The starting design is a nanobody modelled against the sulfur carrier subunit of molybdopterin synthase from Acidobacteriota. Every structure and change in binding described here comes from computation, not experiment. Residues are numbered sequentially along each chain, not by an antibody scheme.

Target: MPASTAKENIEIDLLFFGATADISGVRRVKRRVSPEIKVSKMLEQVLGEYPKLSTLKLLVSLNREYSTGHEIIHDNDELAIFTAVSGG

Starting nanobody: QVQLVESGGGLVQAGGSLRLSCAASGRTSSIFRMGWFRQAPGKERDIVAAIIWSNGVIYYADSVKGRFTISRDNAKNTVYLQMNSLKPEDTAVYYCNARLSPIAAVRGYESWGQGTQVTVSS

Predicted structure:
């Protein structure tokens, strides 16, 4: 039997701050995800888990660098999700 | 660029129904999420409902759950809002919104329609 499911997934840290933490109920959580997933695709999965995040304008960093969504996520990466809204 | 055209607004008695439509054109293959927002006089624009385009995950504001239904027609790149059991407090301009990315810092992140007035009389 193929054993590909366990060996192809990676593990990442998701971090939530401010309003995004209020919605998710957690500040930090580990997730197993498909290898070489793009940031934008990972956010699609996060929004599936926490649909109320759709009410926010999100900013994201990958390993402390702002993301445009096109970056590939690797094993042990850190993805931080926070709000884009500023008081102007 | 995505252009959004809303239709279906109007005047309706309390308890009535309306169906809003929003047709997307342009770079529609990039749509990440579409949704409906509304703005009543003197209030901020608030989310009503949204749908993630790829997987169909839906969000509803608490004030409309059980009365409003968002749906999509993939072939037409169109989103609908079925509004049932309408109340005077649903009176607002309803705006269609498309987001091309889950991340707000991306150029071309979202587009808005022109708005369609919904007026619910008692």
């Amino acid at each position: 039997m193929p054993a590909s499911t366990a060996k192809e997934n990676i593990e990442i840290d998701l971090l939530f701050f401010g309003a995004t933490a209020d919605i998710s109920g957690v500040r930090r959580v580990k997730r197993r995800v498909s290898p070489e997933i793009k940031v934008s695709k990972m956010l699609e999965q996060v929004l599936g888990e926490y649909p109320k995040l759709s009410t926010l304008k999100l900013l994201v960093s990958l390993n402390r660098e702002y993301s445009t969504g096109h970056e590939i996520i690797h094993d042990n990466d850190e993805l931080a999700i926070f709000t884009a809204v500023s008081g102007g | 660029q995505v252009q959004l055209v809303e239709s279906g607004g109007g005047l309706v008695q309390a308890g009535g129904s309306l169906r809003l439509s929003c047709a997307a054109s342009g770079r529609t293959s990039s749509i990440f999420r579409m949704g409906w927002f509304r703005q009543a006089p003197g209030k901020e624009r608030d989310i009503v409902a949204a749908i993630i385009w790829s997987n169909g995950v839906i969000y509803y504001a608490d004030s409309v759950k059980g009365r409003f239904t968002i749906s999509r027609d993939n072939a037409k790149n169109t989103v609908y809002l079925q509004m049932n059991s309408l109340k005077p407090e649903d009176t607002a301009v309803y705006y269609c919104n498309a987001r091309l990315s889950p991340i707000a810092a991306v150029r071309g992140y979202e587009s808005w329609g022109q708005g369609t007035q919904v007026t619910v009389s008692s």

CDR1 and CDR2 lie along a helical stretch of the target from Glu44 to Thr55, with framework Ile47 resting on the target's Thr55. CDR3 covers the target's Ser40, Leu43, Val60 and Thr68 and follows its Leu56 to Leu58 segment, where the binder's Ala104 makes a backbone hydrogen bond with Leu58. Each variant is compared with its parent, the best design so far.

What does V57Q+Y59R do in CDR2? It is predicted to weaken binding greatly. The parent's Val57 packs on the target's Gly48 and Pro51, and its Tyr59 on Pro51, Lys52 and Thr55. The variant has no reliable pose, but polar replacements plausibly suit this patch poorly, especially an arginine beside a lysine.

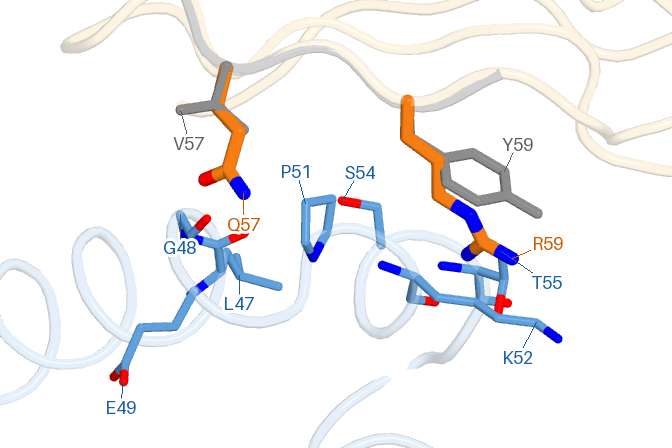
V57Q+Y59R overlaid on the parent's pose near target Gly48, Pro51, Lys52 and Thr55, with old side chains gray, new ones orange and target residues blue. Here and below, any dashes link polar atoms that lie close in one sampled model; some don't hold up in repeat predictions, and the text doesn't count them.

How does R99I+E110Q fare in CDR3? Computed binding goes down. The binder's Arg99 hydrogen-bonds to the backbone of target Leu56, and its Glu110 forms a salt bridge with target Lys57. Isoleucine has no side-chain donor and glutamine no charge, and both only graze the target. Either loss could be responsible.

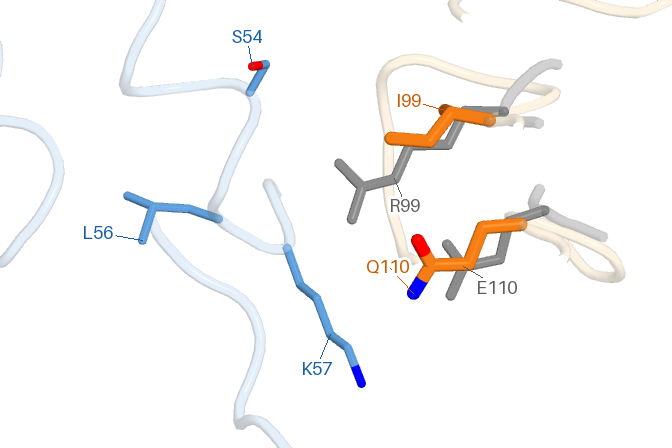
R99I+E110Q beside target Ser54, Leu56 and Lys57.

What follows from I52L+R99E+A105P? By the model, this variant is far less likely to bind, and no dependable pose emerges. The parent's Ile52 sits on target Leu47, while its Ala105 only brushes Leu59. Glutamate at binder position 99 cannot donate arginine's hydrogen bond, and proline may constrain CDR3.

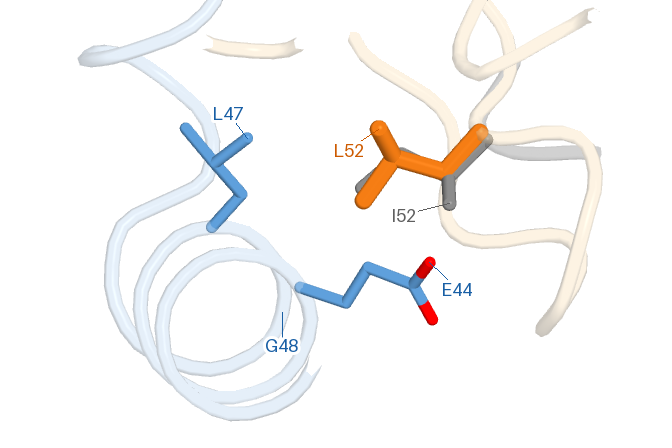
I52L near target Glu44, Leu47 and Gly48.

What about R33Q+S54K, spanning CDR1 and CDR2? Predicted affinity is higher, and this variant becomes the parent. The binder's Gln33 hydrogen-bonds to target Ser54, whose backbone Arg33 had bonded. Its Lys54 trades serine's hydrogen bond to target Glu44 for packing on that residue. Opposite charges may help there, though neither mutation is tested alone.

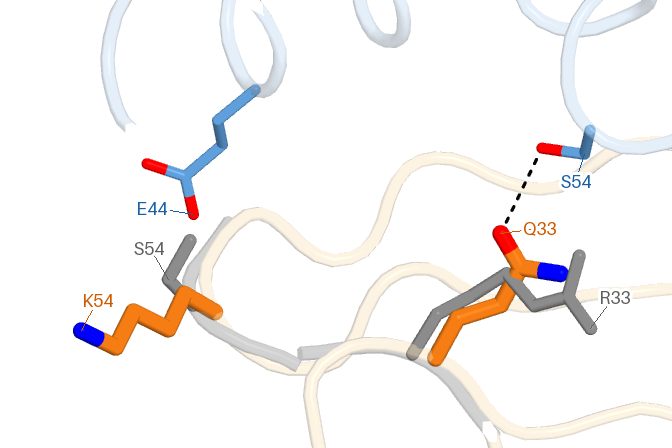
R33Q+S54K with target Glu44 and Ser54.

How does the new parent respond to I58Y+P102Q+E110W? Computed binding drops sharply, leaving no trustworthy pose. The binder's Ile58 has little contact to lose, but its Pro102 packs on target Ser40 and Leu43, and tryptophan cannot keep Glu110's salt bridge. The CDR3 mutations are therefore the likelier causes.

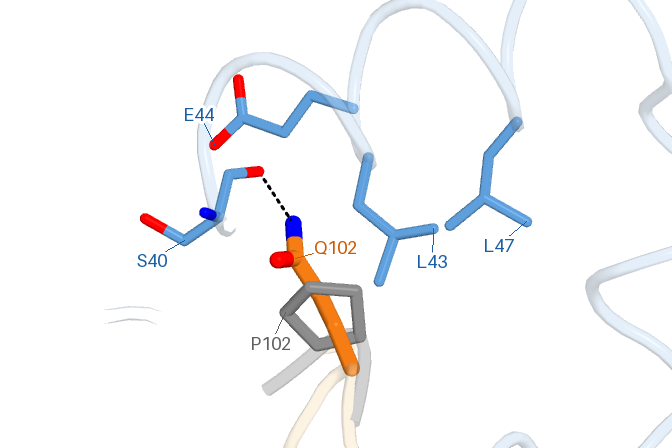
P102Q among target Ser40, Leu43, Glu44 and Leu47.

What is the effect of F32I+I52F+Y59F? It is expected to hurt badly. The binder's Phe32 lies across target Glu44 and Leu47, whereas Ile32 reaches only Glu44. Its Phe59 keeps tyrosine's partners, and Phe52 adds target Pro51 to Leu47. However, binder Val57 loses Gly48 and Pro51, and Tyr109 loses Lys57, so the larger ring at 52 may displace its neighbors.

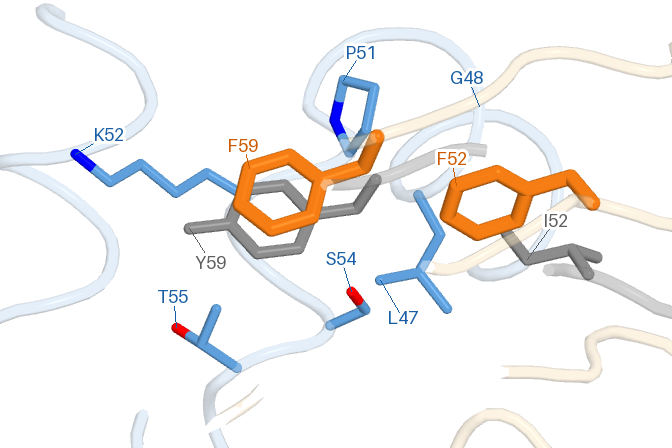
I52F+Y59F near target Leu47, Pro51, Lys52 and Thr55.

Where does A50L+K54A+P102I leave binding? Predicted affinity is much lower. The binder's Leu50 gains packing on target Ser54 and Thr55, and Ile102 shifts from Ser40 toward Glu44 and Leu47 while keeping Leu43. Its Ala54 no longer reaches Glu44, and its Phe32, Ile52 and Val57 each lose contact along the helix. Added bulk may disturb the existing fit.

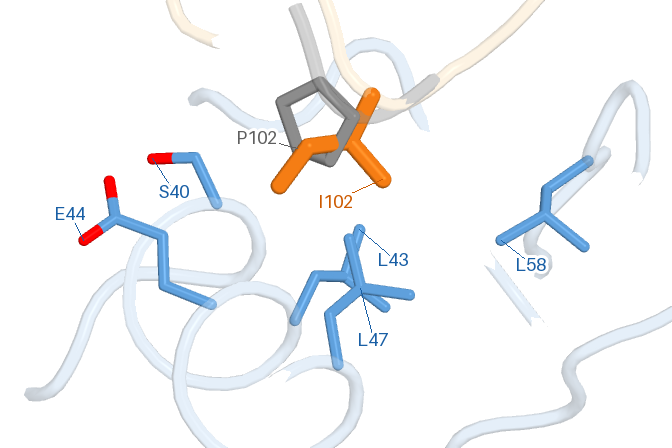
P102I near target Ser40, Leu43, Glu44 and Leu47.

What happens with I58E+Y59F+R99Y? The model makes binding far less likely and finds no convincing pose. In this parent, Arg99 bonds to the backbone of both target Ser54 and Leu56, which tyrosine is poorly shaped to copy. The new charge at binder position 58 or the missing hydroxyl at 59 could also contribute.

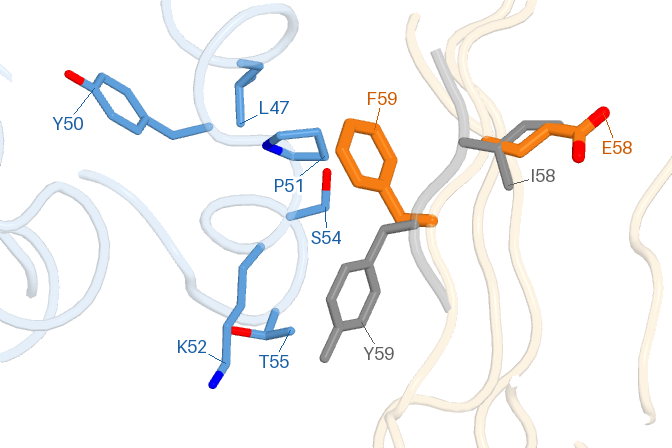
I58E+Y59F overlaid on the parent's pose near target Pro51, Lys52 and Thr55.

How does CDR2 take I52R+V57I+I58T? Computed binding falls steeply. The binder's Arg52 still packs on target Leu47, but brings a charge to a nonpolar partner. Its Ile57 keeps Pro51 and loses Gly48, Thr58 makes no lasting contact, and Pro102 leaves target Ser40. The close fit against the helix may favor smaller nonpolar side chains.

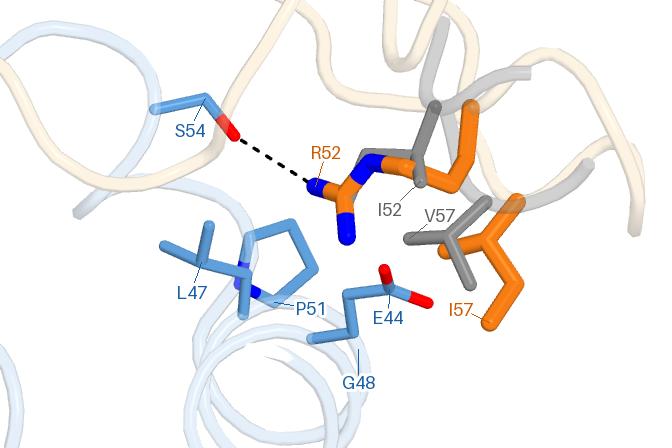
I52R+V57I beside target Leu47, Gly48 and Pro51.

What comes of F32S+Y59R+R99D, with a mutation in each CDR? Binding is predicted to weaken severely, and the pose is uncertain. The binder gives up the rings covering target Leu47 and Pro51, along with the arginine that bonds to the target's backbone. Any of these could explain the result.

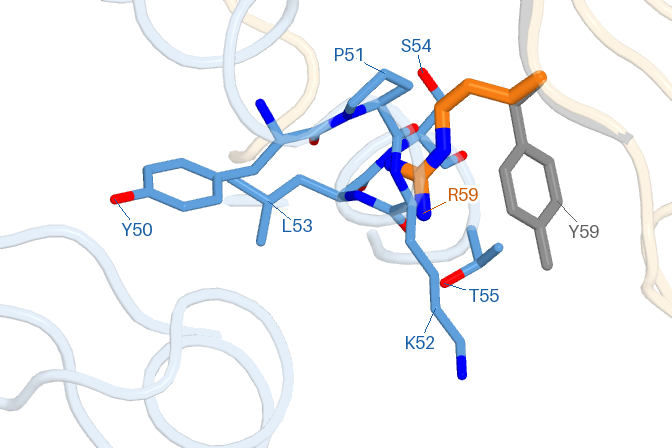
Y59R overlaid on the parent's pose near target Pro51, Lys52 and Thr55.

And Q33F+Y59R+E110D? This combination is expected to hurt greatly, again without a reliable pose. The binder's Phe33 cannot make glutamine's hydrogen bond to target Ser54, Arg59 puts positive charge near target Lys52, and Asp110 may be too short to reach target Lys57.

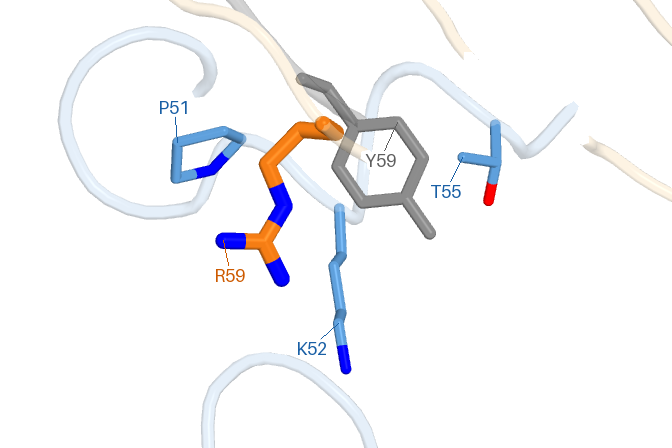
Y59R with target Pro51, Lys52 and Thr55.

What does the model make of I58L+I103L+V106G? Predicted affinity drops a long way. The binder's Leu58 only skims target Pro51, as isoleucine does. Its Leu103 keeps target Val60 but exchanges Leu43 and Thr68 for Gly69, and Gly106 loses Thr68 too. Binder Ala104 and Tyr109 also stop packing on Lys57, suggesting a looser CDR3.

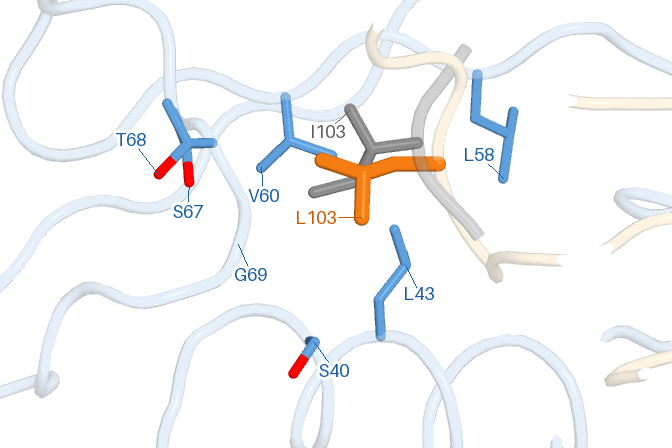
I103L among target Leu43, Val60, Thr68 and Gly69.

How does Y59S+P102G compare with the parent? Computed binding goes far down, with no credible pose. Serine cannot span target Pro51, Lys52 and Thr55 as tyrosine does. Glycine removes the ring lying on target Ser40 and Leu43, and probably makes CDR3 more flexible.

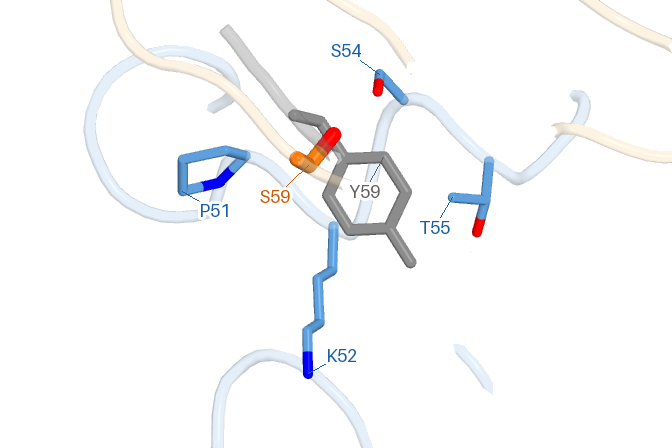
Y59S near target Pro51, Lys52 and Thr55.

What results from A50P+Y109L? The variant is much less likely to bind, by the model. The binder's Pro50 packs on target Ser54, which alanine only brushes, and Gln33 switches to that serine's backbone. But binder Arg99 loses its bond to Ser54, Ile52 leaves target Leu47, and Leu109 loses tyrosine's hold on target Lys57. A broad ring may suit the lysine's long side chain better.

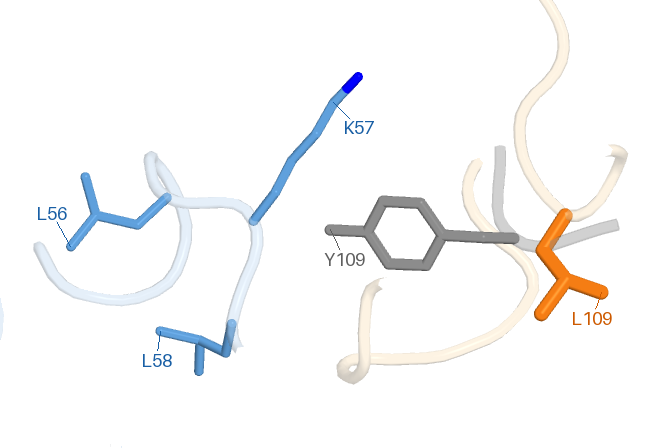
Y109L beside target Leu56, Lys57 and Leu58.

What does S29D+I52L+I58T bring? It is predicted to strengthen binding, and all three mutations are carried forward. The contacts do not explain why: binder position 29 still has no lasting partner, Leu52 packs on target Leu47 as before, and Thr58 only grazes Pro51. I52L and I58T each appeared in a much weaker variant, so their companions there may have been the problem.

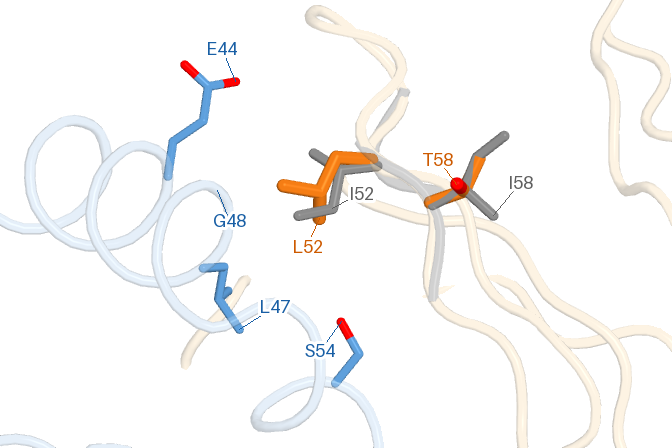
I52L+I58T near target Glu44, Leu47 and Gly48.

How does A50P+N55I+I103V change this parent? Computed binding goes up, making it the next parent. The binder's Pro50 packs on target Ser54, and Gln33 now packs there too while bonding to its backbone. Binder Ile55 settles on target Glu44, which asparagine hardly reaches. These gains may outweigh Val103 keeping only Thr68 and giving up Leu43 and Val60. Proline's presence here also casts suspicion on Y109L in the earlier pair.

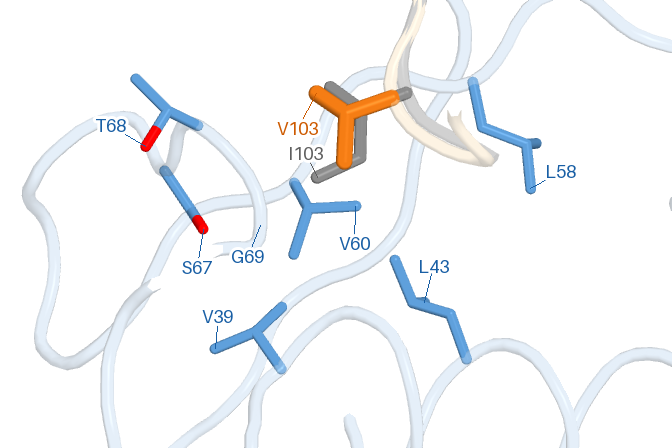
I103V among target Leu43, Val60 and Thr68.

What does R99L+Y109D mean for the interface? Predicted affinity is far lower. Neither new side chain holds a contact, so the bonds to the backbone of target Ser54 and Leu56 and the tyrosine's packing on Lys57 disappear. Binder Gln33 also stops packing on Ser54. An opposite charge near the lysine apparently does not compensate.

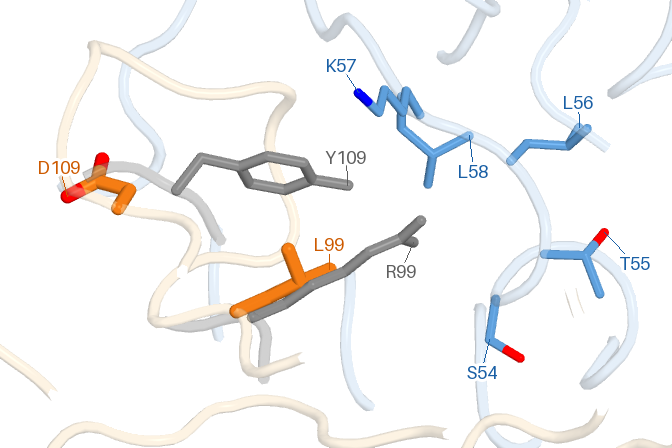
R99L+Y109D along target Ser54, Leu56 and Lys57.

How does Q33N+V57S+Y109D turn out? It is expected to hurt substantially. The binder's shorter Asn33 scarcely reaches target Ser54, its Ser57 only skims Leu47, Gly48 and Pro51, and its Asp109 misses Lys57. Though unchanged, binder Arg99 loses its backbone bonds and Val106 loses target Thr68, suggesting that these contacts support one another.

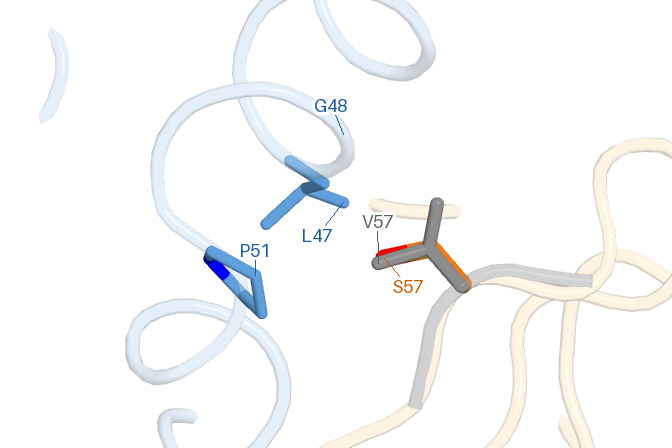
V57S beside target Leu47, Gly48 and Pro51.

What is the outcome of P50R+Y59R+A104I? Computed binding plunges, and no reliable pose remains. Arginines replace the binder's rings on target Ser54 and on Pro51, Lys52 and Thr55. Isoleucine may also crowd the spot where binder Ala104 packs on target Lys57 and pairs with the backbone of Leu58.

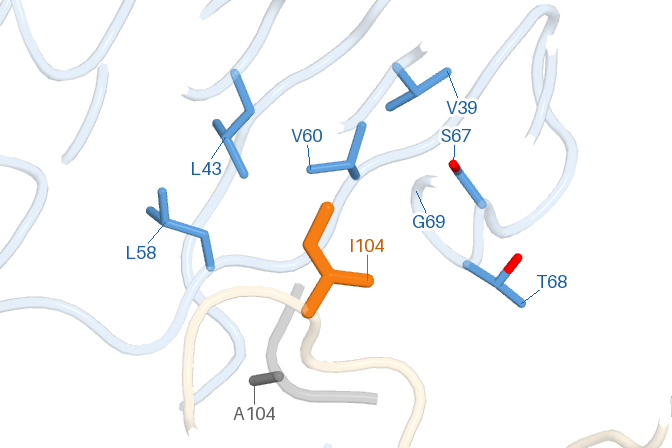
A104I near target Leu43, Leu58 and Val60.

The best design is thus the parent carrying S29D+R33Q+A50P+I52L+S54K+N55I+I58T+I103V. Its predicted binding is much stronger than that of the start, and its interface is modelled with confidence.

Final nanobody: QVQLVESGGGLVQAGGSLRLSCAASGRTDSIFQMGWFRQAPGKERDIVAPILWKIGVTYYADSVKGRFTISRDNAKNTVYLQMNSLKPEDTAVYYCNARLSPVAAVRGYESWGQGTQVTVSS

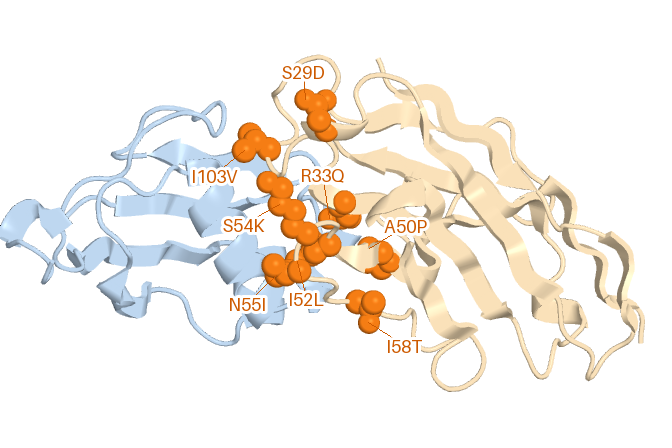
The final complex, with the target pale blue, the binder pale orange and side chains that differ from the start as orange spheres.

Since the mutations always come in groups, what this target wants is an inference from patterns. Along its helical stretch, the predictions favor close, largely nonpolar packing: binder Phe32 on Glu44 and Leu47, Leu52 on Leu47, Ile55 on Glu44, Val57 on Gly48 and Pro51, and Tyr59 on Pro51, Lys52 and Thr55. At the target's Ser54, they favor a compact proline at binder position 50 and a hydrogen-bonding glutamine at 33.

In CDR3, the predictions favor Arg99 as a donor to the backbone of target Ser54 and Leu56, Pro102 on Ser40 and Leu43, and a small Ala104 for backbone pairing with Leu58. Valines at binder positions 103 and 106 cover the target's Thr68, while the ring of Tyr109 and the charge of Glu110 engage its Lys57.

The predictions argue against extra bulk or charge at binder positions 50 and 52, and against replacing its Phe32, Val57, Tyr59, Arg99, Pro102, Tyr109 or Glu110. Every variant that changes one of those residues has lower computed binding, even when it adds contacts elsewhere.